Interviewer: An arginine on one of the target's strands shares this site with loops rich in proline. The target is a NUDIX domain-containing protein from Lichenihabitantaceae: MRPHRIVEASGVECDLIDVPWDFARERADDIERNWRARTAATPDLFNGRVLLLHDGDLQPGDDGRPVFRGHCFETEFKPFLAWRDLGFPPIGVRNCFAMAALESADGAFILGEMNTHTAPAGQIYFPSGTPDHKDLVGRRLDLEASARRELEEETGLRPEELAFADGFTLLISPTRLCCMKRILSPETADVLVARIHRWLAQDPKPELARMHIVREDADITSTMPAFMVAYLKYRFGTDED

The starting design is a 73-residue minibinder: MEKVKFTEEEIELVLSFLKDIGLEEAANIQYDGALDFGIKDPIQHTLNGIIAFYFRDNPEEFLKRLKEFKERQ

In silico complex, binder last:
């Protein structure tokens, strides 16, 4: 089975609903055990509030592209981490996040390498983060604003310097909705990366270690997650299916 | 039960067993998740995740049923 379904969508429209997560209640002892093991290894882990996708599906949109419509709900990081550590068993919810799919003026993709002090240290992908209450406008999840904020926080690039393409490229699996927001810089890859690196150097503990320029399949590395590789190959026109 | 390490020879048998007990789709989904998360040994991670989630109350039952499956082959 293909690990990803890739769909060009005009938008993502998900509203917050106030529901409990059955997994969190039913597996509370496993979740607590996992949390104790994780915090023993990483004492600074914080059990904050996060948003997960409760349900949703593609629906016809107004411009010939589908729209993803669904609902999200709030849970704690602790049960989410346990679900992840169990291998994302298919229990009906999805991890849902937006990525800032940054492109240079000369057509390169600009990915970030996660710094050594972060949980995904060494992995290479677009700037992103797990959505939380700050990504809500009223009860509506605003994934474009999420991608915009994560890009600025991680690279210093200001939204007014950039062009944001309409819609999202969605990478859909039974347990994940990854929403790629295409973001276009007027700068060439080398200039853009140099500017980002100067900004990172001002932070004593930046989230990103460095940026990577990806122009073709030969630039793909084993440190990129499978969904990131799938997106790049899709954009290069070199995917096998 | 502690995590199990399956040998290369055992993996093909275990995958056939998962198909027999209706967990092949769940295993494929969890394997894809392990690849998305950059897990170093995604097959072992997936198999242990299956045991931990679907056999949580009696993980030893998984190994017992696997042995019985092998003997019927």
């Amino acid at each position: 089975m293909r690990p990803h379904r890739i769909v060009e969508a005009s938008g993502v429209e998900c509203d917050l609903i106030d529901v409990p997560w059955d997994f969190a209640r039913e597996r509370a002892d496993d979740i607590e055990r996992n949390w104790r093991a994780r915090t023993a290894a990483t004492p600074d882990l914080f059990n904050g509030r996060v948003l997960l996708l409760h349900d949703g599906d593609l629906q016809p949109g107004d411009d010939g592209r589908p729209v993803f419509r669904g609902h999200c709900f709030e849970t704690e990081f602790k049960p989410f981490l346990a679900w992840r550590d169990l291998g994302f068993p298919p229990i009906g919810v999805r991890n849902c996040f937006a990525m800032a799919a940054l492109e240079s003026a000369d057509g390169a993709f600009i990915l970030g390498e996660m710094n050594t002090h972060t949980a995904p240290a060494g992995q290479i992908y677009f700037p992103s983060g797990t959505p939380d209450h700050k990504d809500l406008v009223g009860r509506r999840l605003d994934l474009e604003a999420s991608a915009r904020r994560e890009l600025e926080e991680e690279t210093g690039l200001r939204p007014e310097e950039l062009a944001f393409a309409d819609g999202f490229t969605l990478l859909i699996s039974p347990t994940r909705l990854c929403c790629m927001k295409r973001i276009l810089s007027p700068e060439t890859a080398d200039v853009l990366v140099a500017r980002i690196h100067r900004w990172l150097a001002q932070d004593p503990k930046p989230e990103l270690a460095r940026m990577h320029i990806v122009r073709e399949d030969a630039d793909i590395t084993s440190t990129m997650p499978a969904f990131m590789v799938a997106y790049l190959k899709y954009r290069f026109g070199t995917d096998e299916d | 039960m502690e995590k199990v390490k399956f040998t290369e020879e055992e993996i093909e048998l275990v995958l056939s067993f998962l198909k027999d007990i209706g967990l092949e789709e769940a295993a494929n989904i969890q394997y894809d998740g392990a690849l998305d998360f950059g897990i170093k040994d995604p097959i072992q991670h997936t198999l242990n995740g299956i045991i931990a989630f679907y056999f949580r109350d009696n993980p030893e039952e998984f190994l017992k049923r696997l042995k019985e499956f092998k003997e019927r082959q």

How do they meet?

Designer: Every structure and binding effect here comes from calculation, with nothing measured. On the binder's second helix, A26 and I29 rest against target P90, D36 forms a salt bridge with that arginine, R176, and F37 lies against target R84. On the third helix, F53 sits among target F23, R27, P89 and I91.

Interviewer: Is the binder's K5D mutant predicted to bind more strongly?

Designer: No, it appears to bind more weakly. Neither lysine nor aspartate keeps a lasting contact with the target from this loop position, so the contacts don't explain the loss.

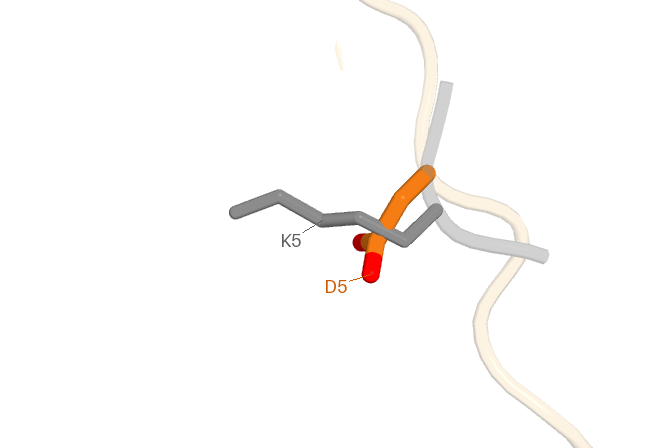
Binder mutation K5D, with the old side chain gray and the new one orange; target residues, otherwise blue, are too distant to appear. These views use one predicted model apiece and draw its polar contacts as dashes; the text goes by what most predictions agree on, which may be fewer bonds.

Interviewer: Should G33F with F37R be considered a gain-of-binding mutant?

Designer: No, it is predicted to lose a great deal of binding. Originally G33 grazes target F88, while F37 meets target R84 and hydrogen-bonds through its backbone to target Q123. The mutant has no reliable placement. The new ring may be too bulky, or the arginine may repel R84.

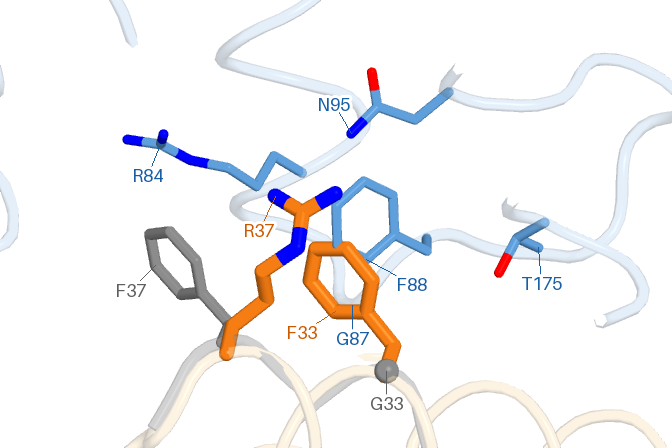
G33F and F37R laid onto the earlier pose, near target R84, F88 and T175.

Interviewer: Is D36N with H45Y an upgrade?

Designer: No, a large predicted downgrade. Binder D36 pairs with target R176 and hydrogen-bonds to the backbone of target F227, while H45, on the third helix, touches target D85. How the mutant docks is uncertain. Removing the charge could be costly, but the tyrosine may also contribute.

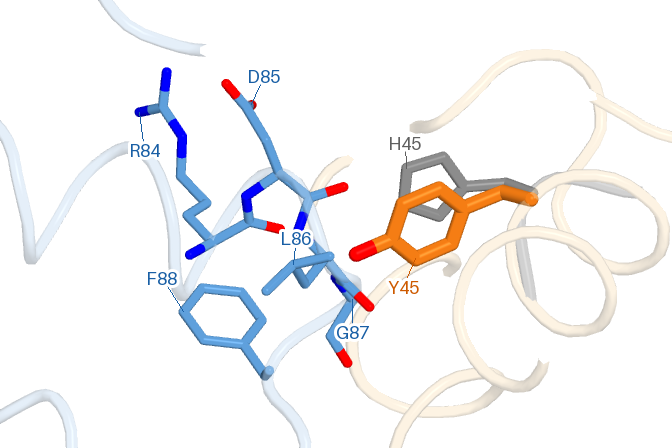
H45Y superimposed on the earlier pose, beside target D85, G87 and F88.

Interviewer: Is Q30G with H45F a gain-of-affinity pair?

Designer: Yes, predicted affinity improves greatly. Binder Q30 gives up a hydrogen bond to the backbone of target L86 and packing against G87 and P89, leaving a glycine that only skims the loop. F45 keeps the contact with target D85 and adds G87 and F88, while binder I29 slips off target P90. Broader ring packing, less crowding or both could explain the gain. Both mutations enter the working design.

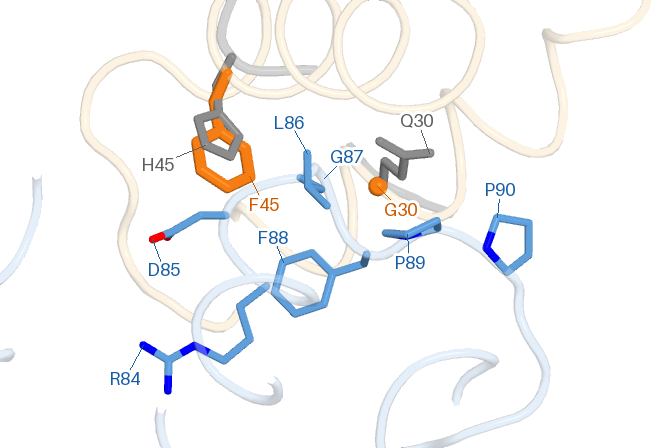
Q30G and H45F along the target stretch from R84 to P90.

Interviewer: Would dropping F45I with I50F from the panel mean missing a better binder?

Designer: No, drop it; predicted binding declines sharply. Isoleucine loses the ring's hold on target D85, G87 and F88, and binder position 50 only brushes target L86 either way. New contacts elsewhere, including a salt bridge from binder D57 to target R33, don't rescue it. Losing the ring is the likelier cause, though it isn't isolated.

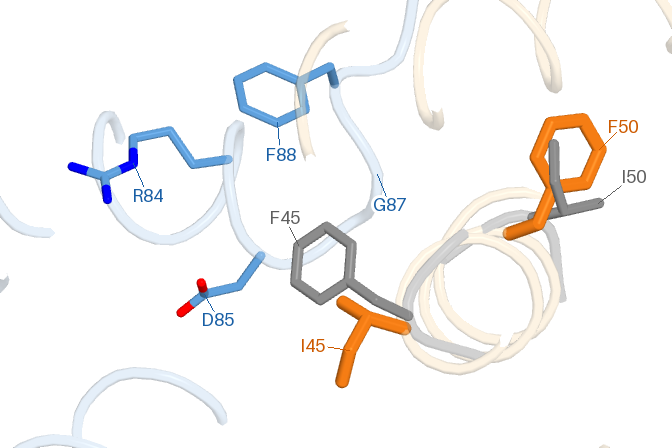
F45I and I50F, with target R84, D85, G87 and F88.

Interviewer: Is I29W predicted to bind more strongly?

Designer: No, it appears weaker. Isoleucine touches target P174, and tryptophan reaches P90 and T175 too. However, binder D36 loses its hydrogen bond to target F227, and binder R56 stops resting on target R27. The large ring may shift the binder at the expense of contacts elsewhere.

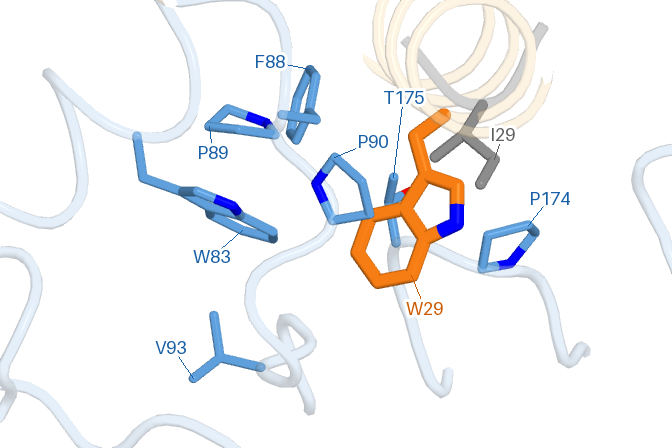
I29W among target F88, P90, P174 and T175.

Interviewer: Does D36Y with F53Y count as a gain of binding?

Designer: No, it is expected to lose binding. Y53 keeps the phenylalanine's contacts. Y36 hydrogen-bonds to target H4 and lies against R176, A226 and F227, but forfeits the salt bridge and the bond to F227's backbone. Binder L35 also loses its backbone bond to target A226. The added packing probably fails to repay those polar losses, although Y53 could share the blame.

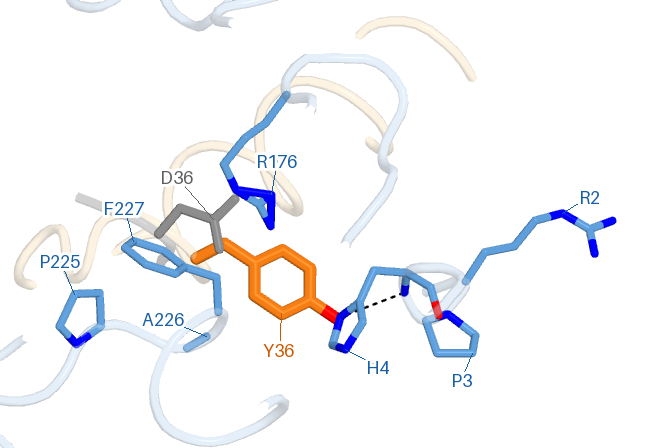
D36Y beside target H4, R176, A226 and F227.

Interviewer: Is F37Y with Y54M an upgrade?

Designer: No, more of a sidegrade in the predictions. Y37 retains target R84, F88 and Q123, adding contact with R176 and a hydrogen bond to N95. Binder position 54 hardly reaches target P90 with either side chain. Binder R56 loses its salt bridge to target D30, perhaps offsetting the gains. Neither mutation is kept.

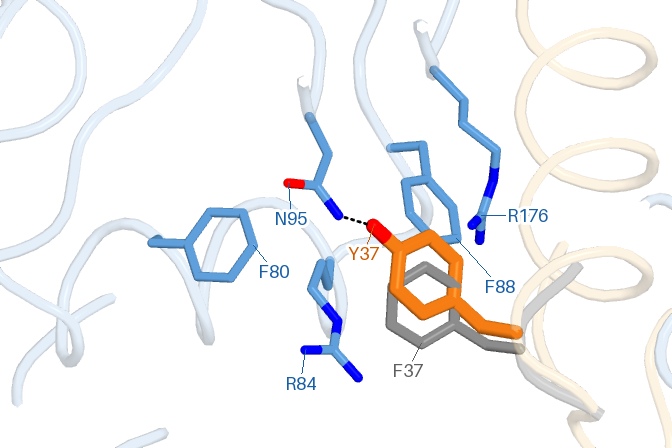
F37Y with target R84, F88, N95 and R176.

Interviewer: Do D32A and D36Y together gain affinity?

Designer: No, computed affinity falls steeply. In the working design, D32 leans on target P3 and D36 engages target R176 and F227. The mutant can't be placed with confidence. Stripping two negative charges from the second helix may make it a poorer match for the nearby target arginines.

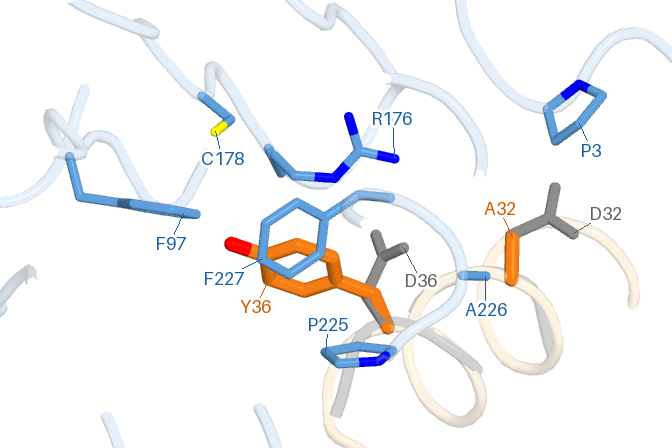
D32A and D36Y overlaid on the earlier pose, near target P3, R176 and F227.

Interviewer: Would leaving out A26W with D36F cost me a better binder?

Designer: No, modelled binding is far weaker. Where alanine touches target P90, W26 adds P89 and a hydrogen bond to G87's backbone. F36 meets target F97, R176 and F227, but its side chain can't reproduce the aspartate's salt bridge or hydrogen bond. That again suggests D36 matters, though each replacement has come with another mutation.

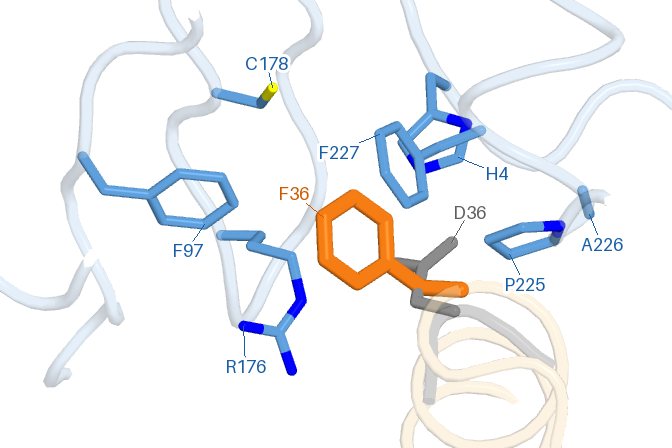
D36F near target F97, R176 and F227.

Interviewer: Is L35V predicted to bind more strongly?

Designer: No, it appears comparable. Binder L35 shares a backbone-to-backbone hydrogen bond with target A226, whereas valine makes only glancing contact. That bond seems dispensable here, but the working design keeps leucine.

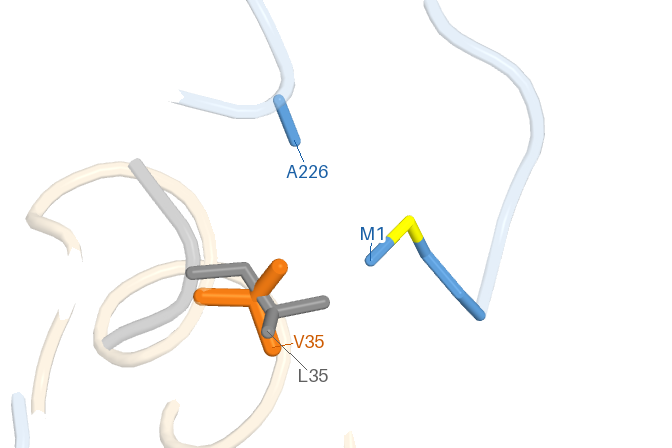
L35V beside target M1 and A226.

Interviewer: Should G33A with K64E be considered a gain-of-binding mutant?

Designer: Yes, it is predicted to gain binding. Glycine scarcely reaches target F88 and T175, while alanine settles against both, and binder I29 regains target P90. Position 64, on the binder's fourth helix, has no stable target contact before or after. A methyl filling a small gap is the plausible explanation, though a charge effect from K64E remains possible. Both are carried forward.

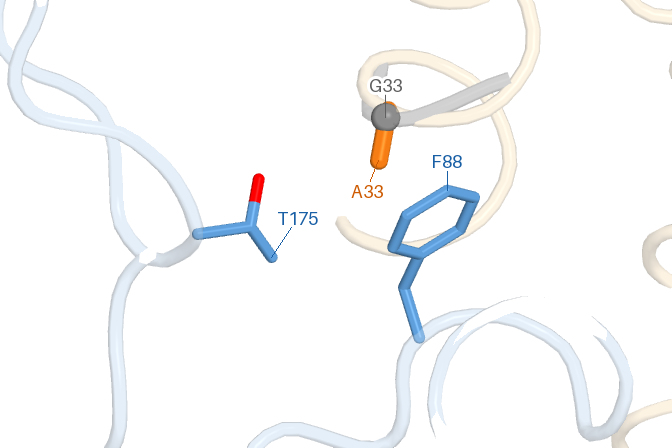
G33A next to target F88 and T175.

Interviewer: Is N28V with I29L an upgrade?

Designer: No, a predicted downgrade. Binder position 28 holds no persistent contact either way. Leucine keeps target P174 but loses P90. Despite some new contacts elsewhere, binder D32 and F53 also lose target P3 and I91, respectively. Isoleucine's branching near the backbone may fit the two prolines better.

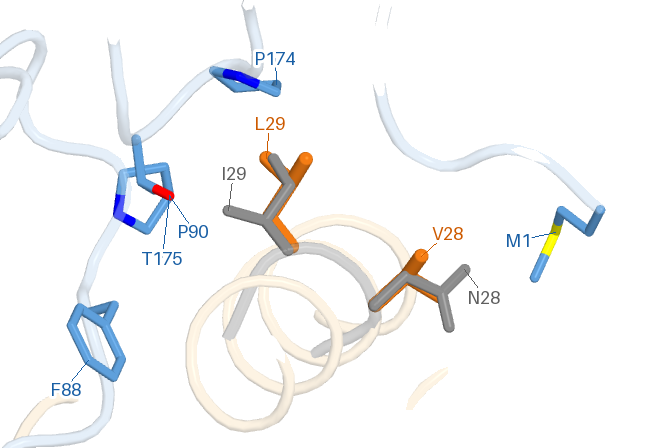
N28V and I29L, with target P90, P174 and T175.

Interviewer: Is G49L a gain-of-affinity mutation?

Designer: No, it greatly reduces predicted affinity. Binder G49, on the third helix, lies just within reach of target L86 and G87, and with leucine no dependable arrangement emerges. There is probably too little room for that side chain.

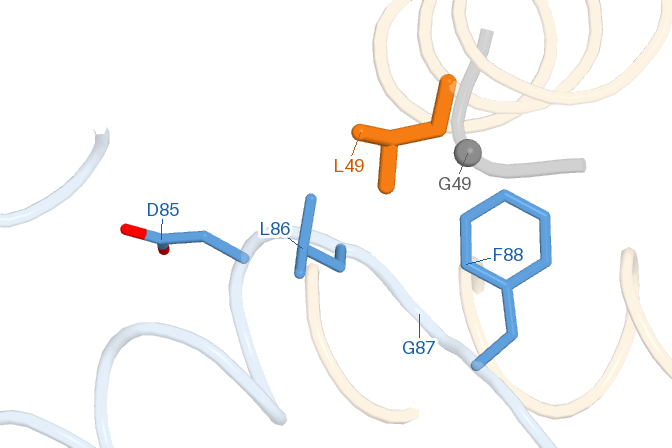
G49L placed on the earlier pose, facing target D85, L86, G87 and F88.

Interviewer: Would dropping F37D mean missing a better binder?

Designer: Yes, keep it; it is predicted to bind better. Aspartate preserves the contact with target F88 and the backbone hydrogen bond to Q123, and adds salt bridges to target R84 and R176. Binder E25 and D32 also pair with target R2, although binder D36 and R56 lose their bridges to target R176 and D30. A negative charge seems to suit this spot between arginines better than a ring does. It joins the working design.

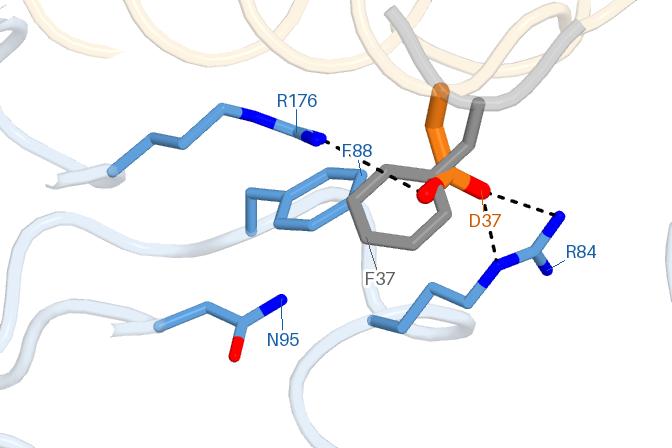
F37D among target R84, F88, N95 and R176.

Interviewer: Which design comes out best overall?

Designer: The one carrying Q30G, G33A, F37D, H45F and K64E, which has a confidently modelled interface and is predicted to bind far better than the start: MEKVKFTEEEIELVLSFLKDIGLEEAANIGYDAALDDGIKDPIQFTLNGIIAFYFRDNPEEFLERLKEFKERQ

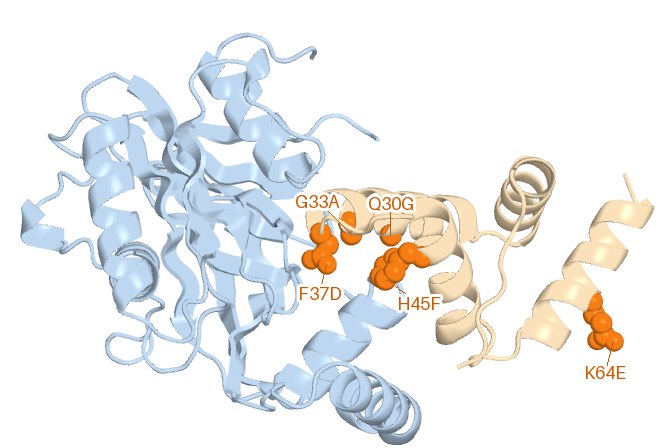
The final complex, with the target pale blue, the binder pale orange and side chains that differ from the start as orange spheres.

Interviewer: What does this target want from a binder?

Designer: The predictions favor acidic side chains along the second helix: D37 between target R84 and R176, E25 and D32 near target R2, and D36 hydrogen-bonding to target H4 and the backbone of F227. They also favor fitted nonpolar packing, with binder A26 and I29 against the target's prolines, A33 against target F88 and T175, and F45 across target D85, G87 and F88. Binder F53 covers the patch around target F23 and P89, though its contribution is never isolated.

They disfavor leucine at binder position 49, and leucine or tryptophan at 29. With less certainty, because these mutations come in pairs, they argue for glycine at 30 and against a large ring at 33, a positive charge at 37, losing the ring at 45 or replacing the aspartate at 36.